User: The target is a STAS/SEC14 domain-containing protein from Hymenobacteraceae, and the chain shown may be only one domain of it. Target sequence: MNIFHNSFIKLDYEPTTDVLSVNMPTVNVVNMSEVKHTLEIIVEHVRSYDVKRLLVDARKTEIEIDEDIYTAIVSEFSRSLMATRLQKVARIVSSSTVRENVVKKVYGENKLTLEFKNFTDIAPAMEWLVQRER
The binder is a nanobody. Starting design: QVQLQESGGGLVQAGGSLRLSCAASGSTDLILTMGWYRQAPGKLRELVAAISFLGSTDYADSVKGRFTISRDNAKNTVYLQMNSLKAEDTAVYYCNAEDLASPGRPIYWGQGTQVTVSS

Co-folded model of the target and the binder:
Amino acid sequence: MNIFHNSFIKLDYEPTTDVLSVNMPTVNVVNMSEVKHTLEIIVEHVRSYDVKRLLVDARKTEIEIDEDIYTAIVSEFSRSLMATRLQKVARIVSSSTVRENVVKKVYGENKLTLEFKNFTDIAPAMEWLVQRER
Amino acid sequence: QVQLQESGGGLVQAGGSLRLSCAASGSTDLILTMGWYRQAPGKLRELVAAISFLGSTDYADSVKGRFTISRDNAKNTVYLQMNSLKAEDTAVYYCNAEDLASPGRPIYWGQGTQVTVSS
């Protein structure tokens, strides 16, 4: 079910699986205000819907800013998600790149309360998100 | 450039409350963190509380449970609710904003607002 839409992102929430899905925009200095607003919207919806599982589709996302700046943004996003009741984050990427090392490093340093995994396709990401852990 | 304007300081009795406000104006798109620092006479400036653009907070141990930082991103404004004030909270309180996305990573400071806690 679509619960939010603007020119940059679309949020779809499925109550039966408790999965919130988002496609992430390209990140650059020109659109930084919109990127910040997008992250605010995601965190607000995770909190207000008490979301446990997040699917982030980043297959068309390009990172056109310095790695240090991107790291600061990803770190704040990770901290904000860990302050919710979110349990799992699946991120879908087009390929493994140097830019993706920032996300792995941040989640490795801050993965005290949630699980994070990268995928290249939606089907395995969804399977992982909804599976029961032993 | 970013300008910070503080308000809400004053004189209050111990055990009382104050609410500080800090409004940011100018080129605010790249600010990721805002916060409050304080400086008592003869002391170094110390962090009181900070809040990220996504709502993550940090507090000095000395104020945890008594002070609450909050933000209104639509107004680019942060607030510091100070409850159960003590004499040791007497200081000039400075708002700051950290722009991590611009070259040089500038830090902007307000002019400060005096908080005085009397017995």
What does the site look like?

Reply: It lies mainly on helices of the target and mixes greasy residues (M32, L39, A72, F77) with charged ones (K36, E40, E76, R79). The nanobody's CDR1 sits over M32, S33 and K36. In CDR2, F53 and L54 cover L39 and its neighbors, while S52 hydrogen-bonds to E76. In CDR3, L100 rests on A72, A101 on I69, and R105 pairs with D68. Both chains are numbered sequentially. Structures and rankings alike are computed, by comparing how a structure prediction model rates each interface; nothing here is measured.

User: Take T28->W + D58->Q in the nanobody. T28, in CDR1, is only marginally near the target's K36, and D58, in CDR2, is just within reach of its R79. How does the design fare?

Reply: It ranks worse, so the starting design remains the running best. The model gives no trustworthy pose, so the new contacts are unknown. One possible factor is that Q58 lacks the negative charge D58 holds near the positive R79, but the two mutations can't be separated.

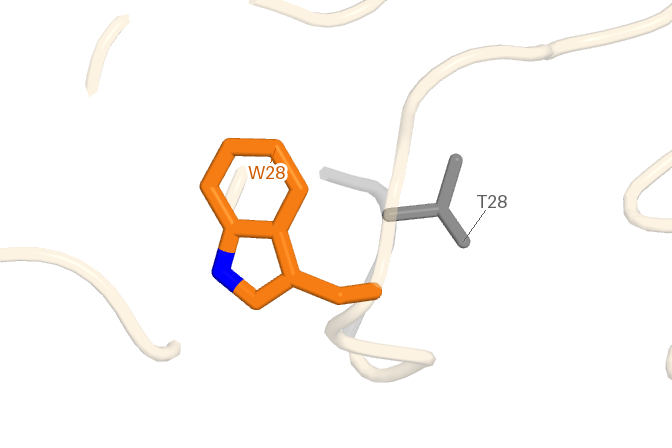
T28->W laid onto the earlier design's pose, with the old side chain gray and the new one orange; target residues would be blue, but none is close enough to be drawn. Here and below, any dashes link polar atoms that lie close in one sampled model; only those that persist from model to model count as bonds in the text.

User: Next, L32->Y + F53->Q. The binder's L32 lies against the target's K36, and F53 covers K36, L39 and E76.

Reply: This design ranks far worse, and the running best stands. Its pose is too uncertain to read. Q53 is polar and has no ring, so it probably covers L39 less well than F53 does, though Y32 may share the blame.

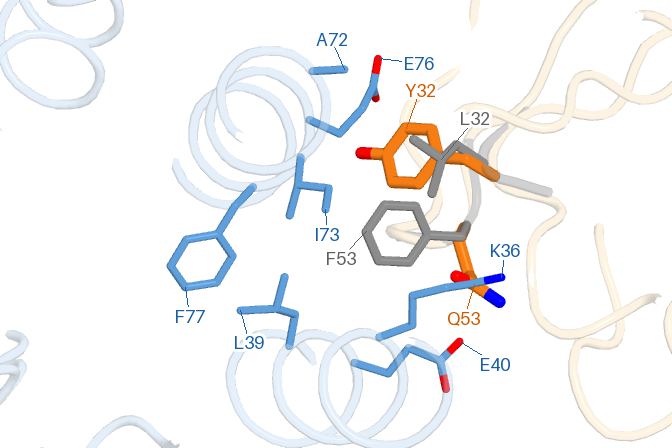
L32->Y and F53->Q laid onto the earlier design's pose, near the target's K36, L39, A72 and E76.

User: What about F53->W + S56->R, both in CDR2? S56 touches the target's R79 and hydrogen-bonds to S80; F53 is the same residue as before.

Reply: The design ranks better and becomes the running best, so W53 and R56 carry forward. W53 keeps F53's contacts, adds I73, and its side chain hydrogen-bonds to the backbone of K36. R56 forms a salt bridge with E76, despite sitting close to the like-charged R79. Elsewhere, D29 gains a hydrogen bond to S33, and L54 reaches V43. A larger aromatic surface and a new charge pair plausibly both help, but their shares are unknown.

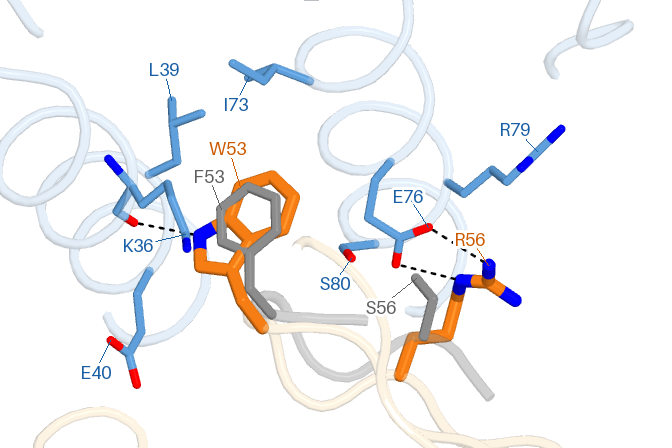
F53->W and S56->R beside the target's K36, L39, I73, E76 and R79.

User: Now D29->S + L54->M. The binder's D29 hydrogen-bonds to the target's S33 and, through its backbone, to K36. L54 touches L39, E40, V43, E76, F77 and S80.

Reply: Far worse is how it ranks, so D29 and L54 stay. No new contacts can be read with confidence. M54 is still greasy and S29 still polar, so simple chemistry doesn't explain the size of the drop.

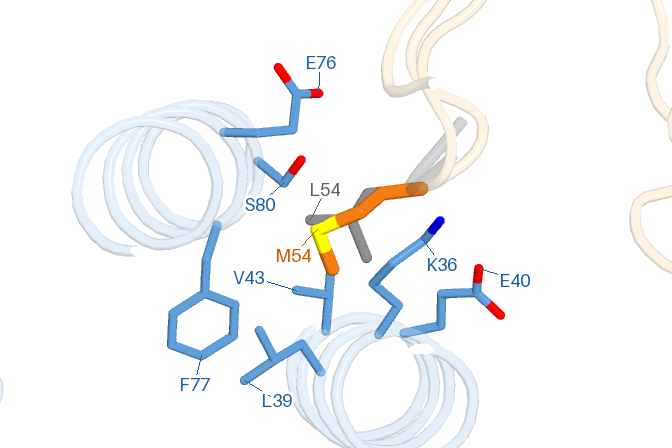
L54->M among the target's L39, E40, V43, E76, F77 and S80.

User: And S52->Y + L54->Q? S52 is the CDR2 residue that hydrogen-bonds to the target's E76, and L54 has the broad contacts just described.

Reply: The running best holds, as this design ranks far worse. The model doesn't settle on a reliable placement. Q54 puts a polar group where L54 meets greasy V43 and F77, a likely cost; the bulkier Y52 could also contribute.

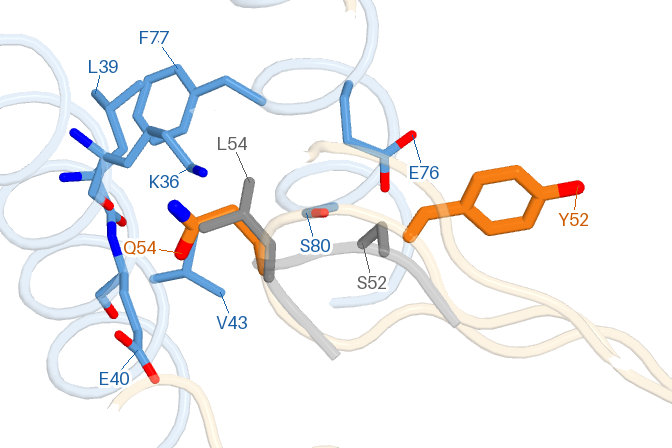
S52->Y and L54->Q laid onto the earlier design's pose, near the target's L39, V43, E76 and F77.

User: Consider three mutations: I31->W + L32->Y + R56->K. I31 makes a backbone hydrogen bond to the target's K36, L32 touches K36, A72 and I73, and R56 pairs with E76.

Reply: With all three, the design ranks far worse and is dropped. The new contacts are uncertain. K56 keeps the positive charge, so loss of charge at 56 can't be the reason; the two larger CDR1 side chains may fit poorly, but nothing isolates them.

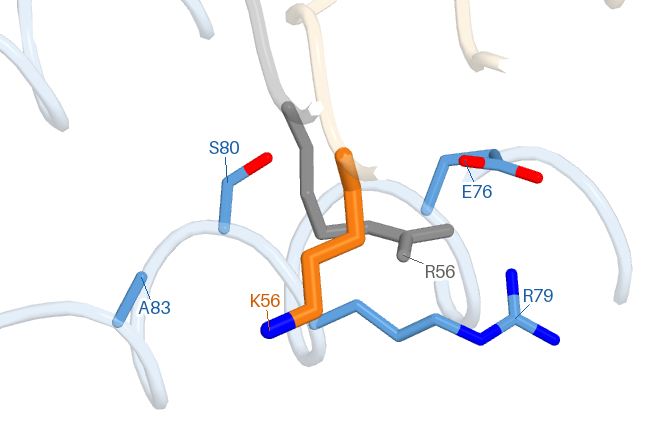
R56->K near the target's E76, R79, S80 and A83.

User: Then W53->H + L100->F. W53 covers the target's K36, L39, I73 and E76 and hydrogen-bonds to K36's backbone. L100, in CDR3, rests on A72.

Reply: Against the running best, this design ranks far worse, so both mutations are left behind. It has no dependable pose. H53 is smaller and more polar than W53, which probably weakens the greasy contact, while the part played by F100 is unclear.

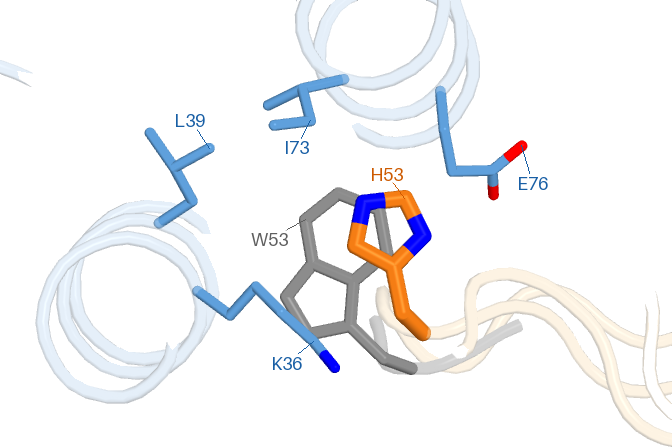
W53->H laid onto the earlier design's pose, near the target's K36, L39, I73 and E76.

User: Try L32->N + P103->A + I107->D. L32 touches the target's K36, A72 and I73; P103 and I107, both in CDR3, have no steady contact with the target.

Reply: It ranks better and is the new running best, with N32, A103 and D107 carried forward. N32 only skims E76, and positions 103 and 107 still don't touch the target. L54 gains a backbone hydrogen bond to R47 and L100 reaches K36, but D29 loses its bond to S33 and W53 its bond to K36's backbone. With gains and losses this mixed, the contacts don't explain the improvement.

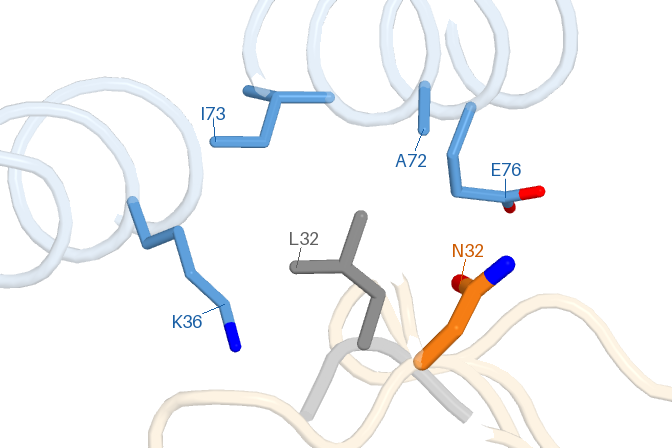
L32->N near the target's K36, A72, I73 and E76.

User: How about D29->I + R56->E? D29 now has just its backbone hydrogen bond to the target's K36, and R56 has its salt bridge with E76.

Reply: The design ranks far worse, leaving the running best unchanged. Here the new contacts are visible. I29 keeps the backbone bond and touches M32 and S33, while E56 pairs with R47 instead and touches S80. L30 loses M32, and S52 loses its packing against E76. Reversing the charge at 56 gives up the pairing with E76, a likely part of the cost.

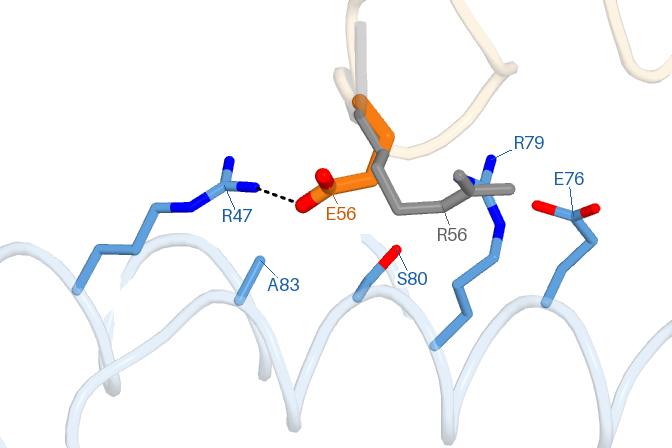
R56->E near the target's R47, E76, R79 and S80.

User: Next is L30->M + W53->Q. The binder's L30 touches the target's M32, and W53 covers K36, L39, E40, I73 and E76.

Reply: Neither mutation is kept, because the design ranks far worse. Its contacts can't be trusted. M30 is a mild swap on paper, whereas Q53 loses the aromatic surface facing L39 and I73, so position 53 is the likelier source, though this isn't isolated.

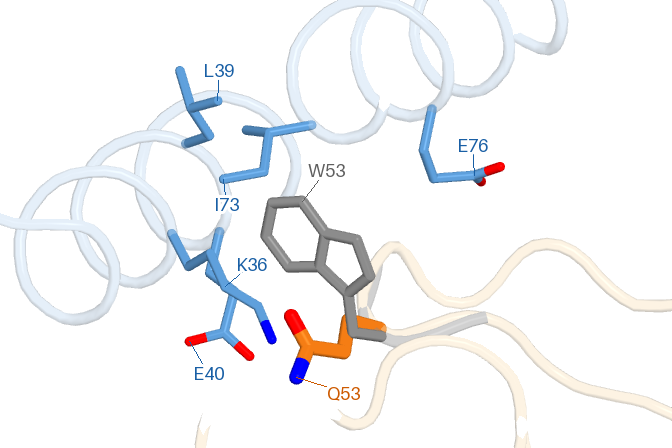
W53->Q laid onto the earlier design's pose, near the target's K36, L39, E40, I73 and E76.

User: Now S52->F + L54->Y + L100->P. S52 still bonds to the target's E76; L54 touches E40, V43, E76, F77 and S80, with its backbone bonded to R47; L100 touches K36, A72 and I73.

Reply: This one ranks far worse, and the running best remains. No clear interface emerges. Three contact residues change at once, two to bulkier rings and one to rigid proline, so poor fit is a reasonable guess, but no single mutation can be blamed.

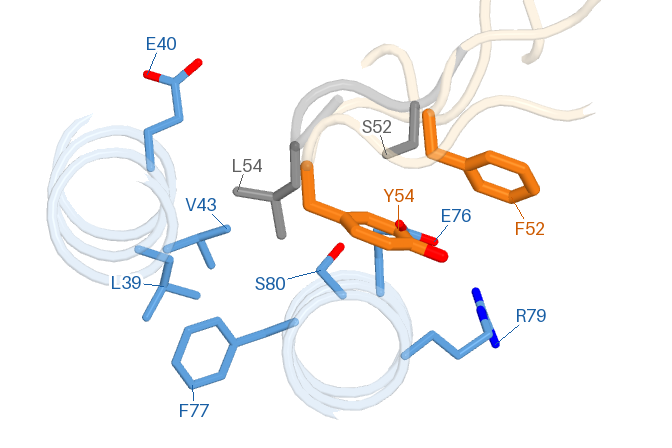
S52->F and L54->Y laid onto the earlier design's pose, near the target's V43, E76, F77 and R79.

User: What of D29->S + W53->F? D29 has its backbone bond to the target's K36, and W53 the same broad contacts as before.

Reply: The ranking is far worse, so D29 and W53 stay. The new contacts are unresolved. F53 is aromatic but smaller than W53, so it may cover less of the target; S29 could matter too.

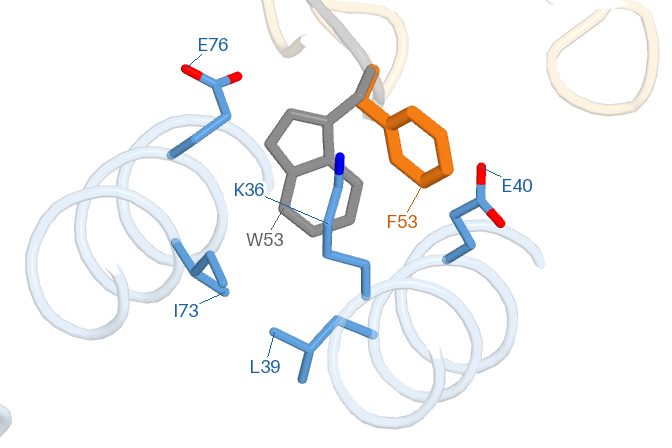
W53->F laid onto the earlier design's pose, near the target's K36, L39, E40, I73 and E76.

User: And S52->K + L54->Y? K52 would place a positive charge near the target's E76, which S52 already hydrogen-bonds; L54 is unchanged in its contacts.

Reply: Even so, it ranks far worse and isn't carried forward. Without a reliable pose, whether K52 meets E76 is unknown. Opposite charge is evidently not enough here, perhaps because Y54 is too bulky for L54's place.

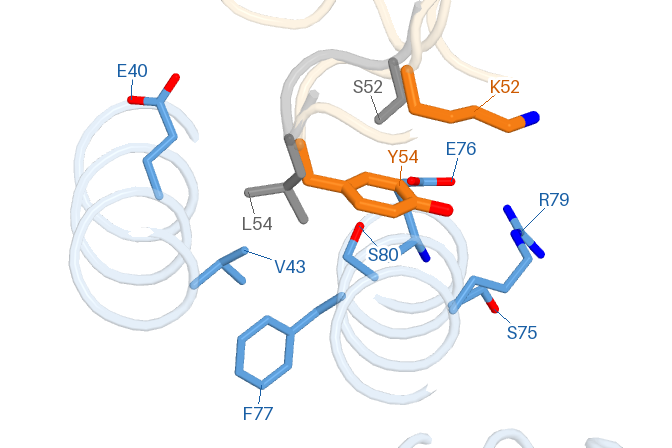
S52->K and L54->Y laid onto the earlier design's pose, near the target's E40, V43, E76 and F77.

User: Consider L54->I + R56->L + L100->I, with the old residues' contacts as already described.

Reply: The design ranks worse, though not far worse, and the running best stands. I54 keeps the side-chain contacts and adds L39, but the backbone bond to R47 is gone. L56 touches only R79, and I100 only I73. Uncharged L56 can't form the salt bridge with E76, a probable part of the loss.

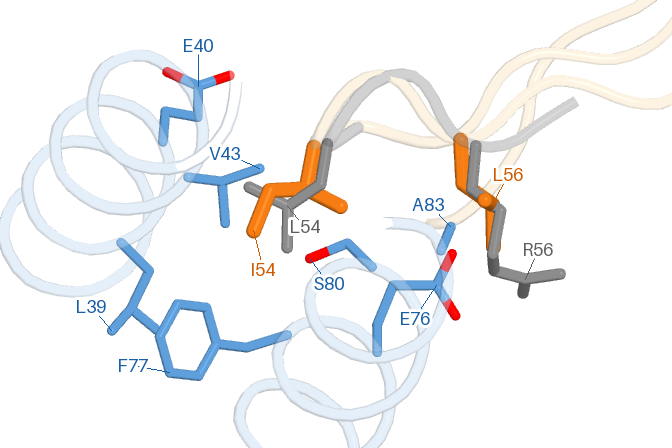
L54->I and R56->L near the target's L39, V43, E76, F77 and S80.

User: Then N32->D + L54->G. N32 just brushes the target's E76, and L54 is the broad CDR2 contact.

Reply: Far worse again is the ranking, so N32 and L54 remain. The model offers no firm pose. G54 has no side chain to cover V43 and F77, which likely costs a good deal, and D32 would bring a negative charge near the negative E76.

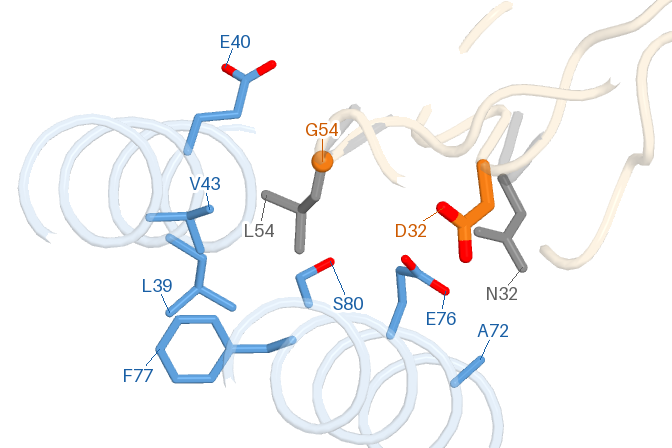
N32->D and L54->G laid onto the earlier design's pose, near the target's L39, V43, A72, E76 and F77.

User: How does L30->Y + S102->G do? L30 touches the target's M32, and S102, in CDR3, has no steady contact.

Reply: It ranks better and becomes the running best, so Y30 and G102 carry forward. Y30 touches both M32 and I69, while A101 gives up I69 and G102 still touches nothing. The larger aromatic side chain probably covers more greasy surface, though a contribution from G102 can't be excluded.

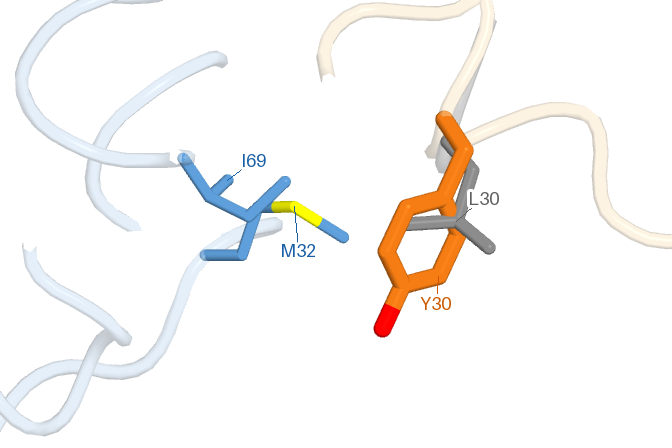
L30->Y near the target's M32 and I69.

User: Last, D29->G + L54->F. D29 has its backbone bond to the target's K36; L54 touches L39, E40, V43, E76, F77 and S80 and has its backbone bond to R47.

Reply: This design ranks far worse, so it isn't kept. Its new contacts are unclear. F54 is greasy but larger than L54, so size may be the problem; G29 is also more flexible.

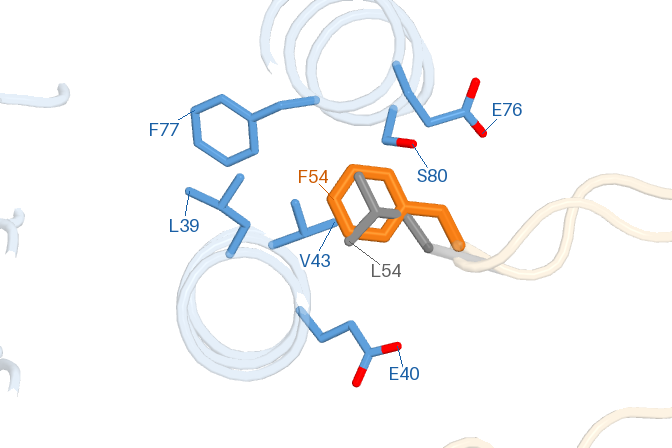
L54->F near the target's L39, E40, V43, E76, F77 and S80.

User: Which design is best overall?

Reply: The one with Y30, N32, W53, R56, G102, A103 and D107. It ranks far better than the starting design, and its predicted interface is moderately confident. Final design: QVQLQESGGGLVQAGGSLRLSCAASGSTDYINTMGWYRQAPGKLRELVAAISWLGRTDYADSVKGRFTISRDNAKNTVYLQMNSLKAEDTAVYYCNAEDLAGAGRPDYWGQGTQVTVSS

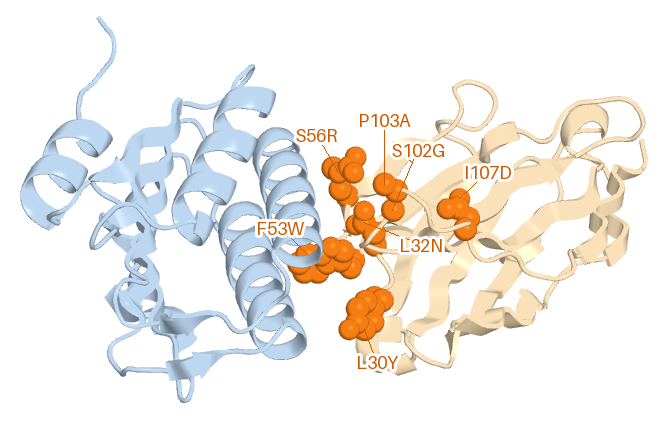
The whole final complex, with the target pale blue, the binder pale orange, and the side chains that differ from the start as orange spheres.

User: So what does this target want from a binder?

Reply: The predictions favor a CDR2-centered interface. At 53 they favor a large aromatic: W arrives with a better ranking, while designs with H, Q or F in its place rank far worse. At 54 they favor L, set among L39, V43 and F77; M, Q, Y, I, G and F all appear in designs that rank worse. At 56, R suits E76, and K, E and L all come with worse rankings. At 52, small, polar S beside E76 is the safer choice over Y, F or K.

In CDR1, Y30 suits greasy M32 and I69. D29 is best kept, since S, I and G all come with losses, though its visible bond to K36 is from the backbone. N32 is favored without a clear contact reason. In CDR3, L100 looks preferable to F, P or I.

What to avoid is polar or shrunken side chains at 53 and 54, and loss of positive charge at 56. Because mutations always came in groups, these are leanings for each position, not proofs, and whether any design really binds is unknown.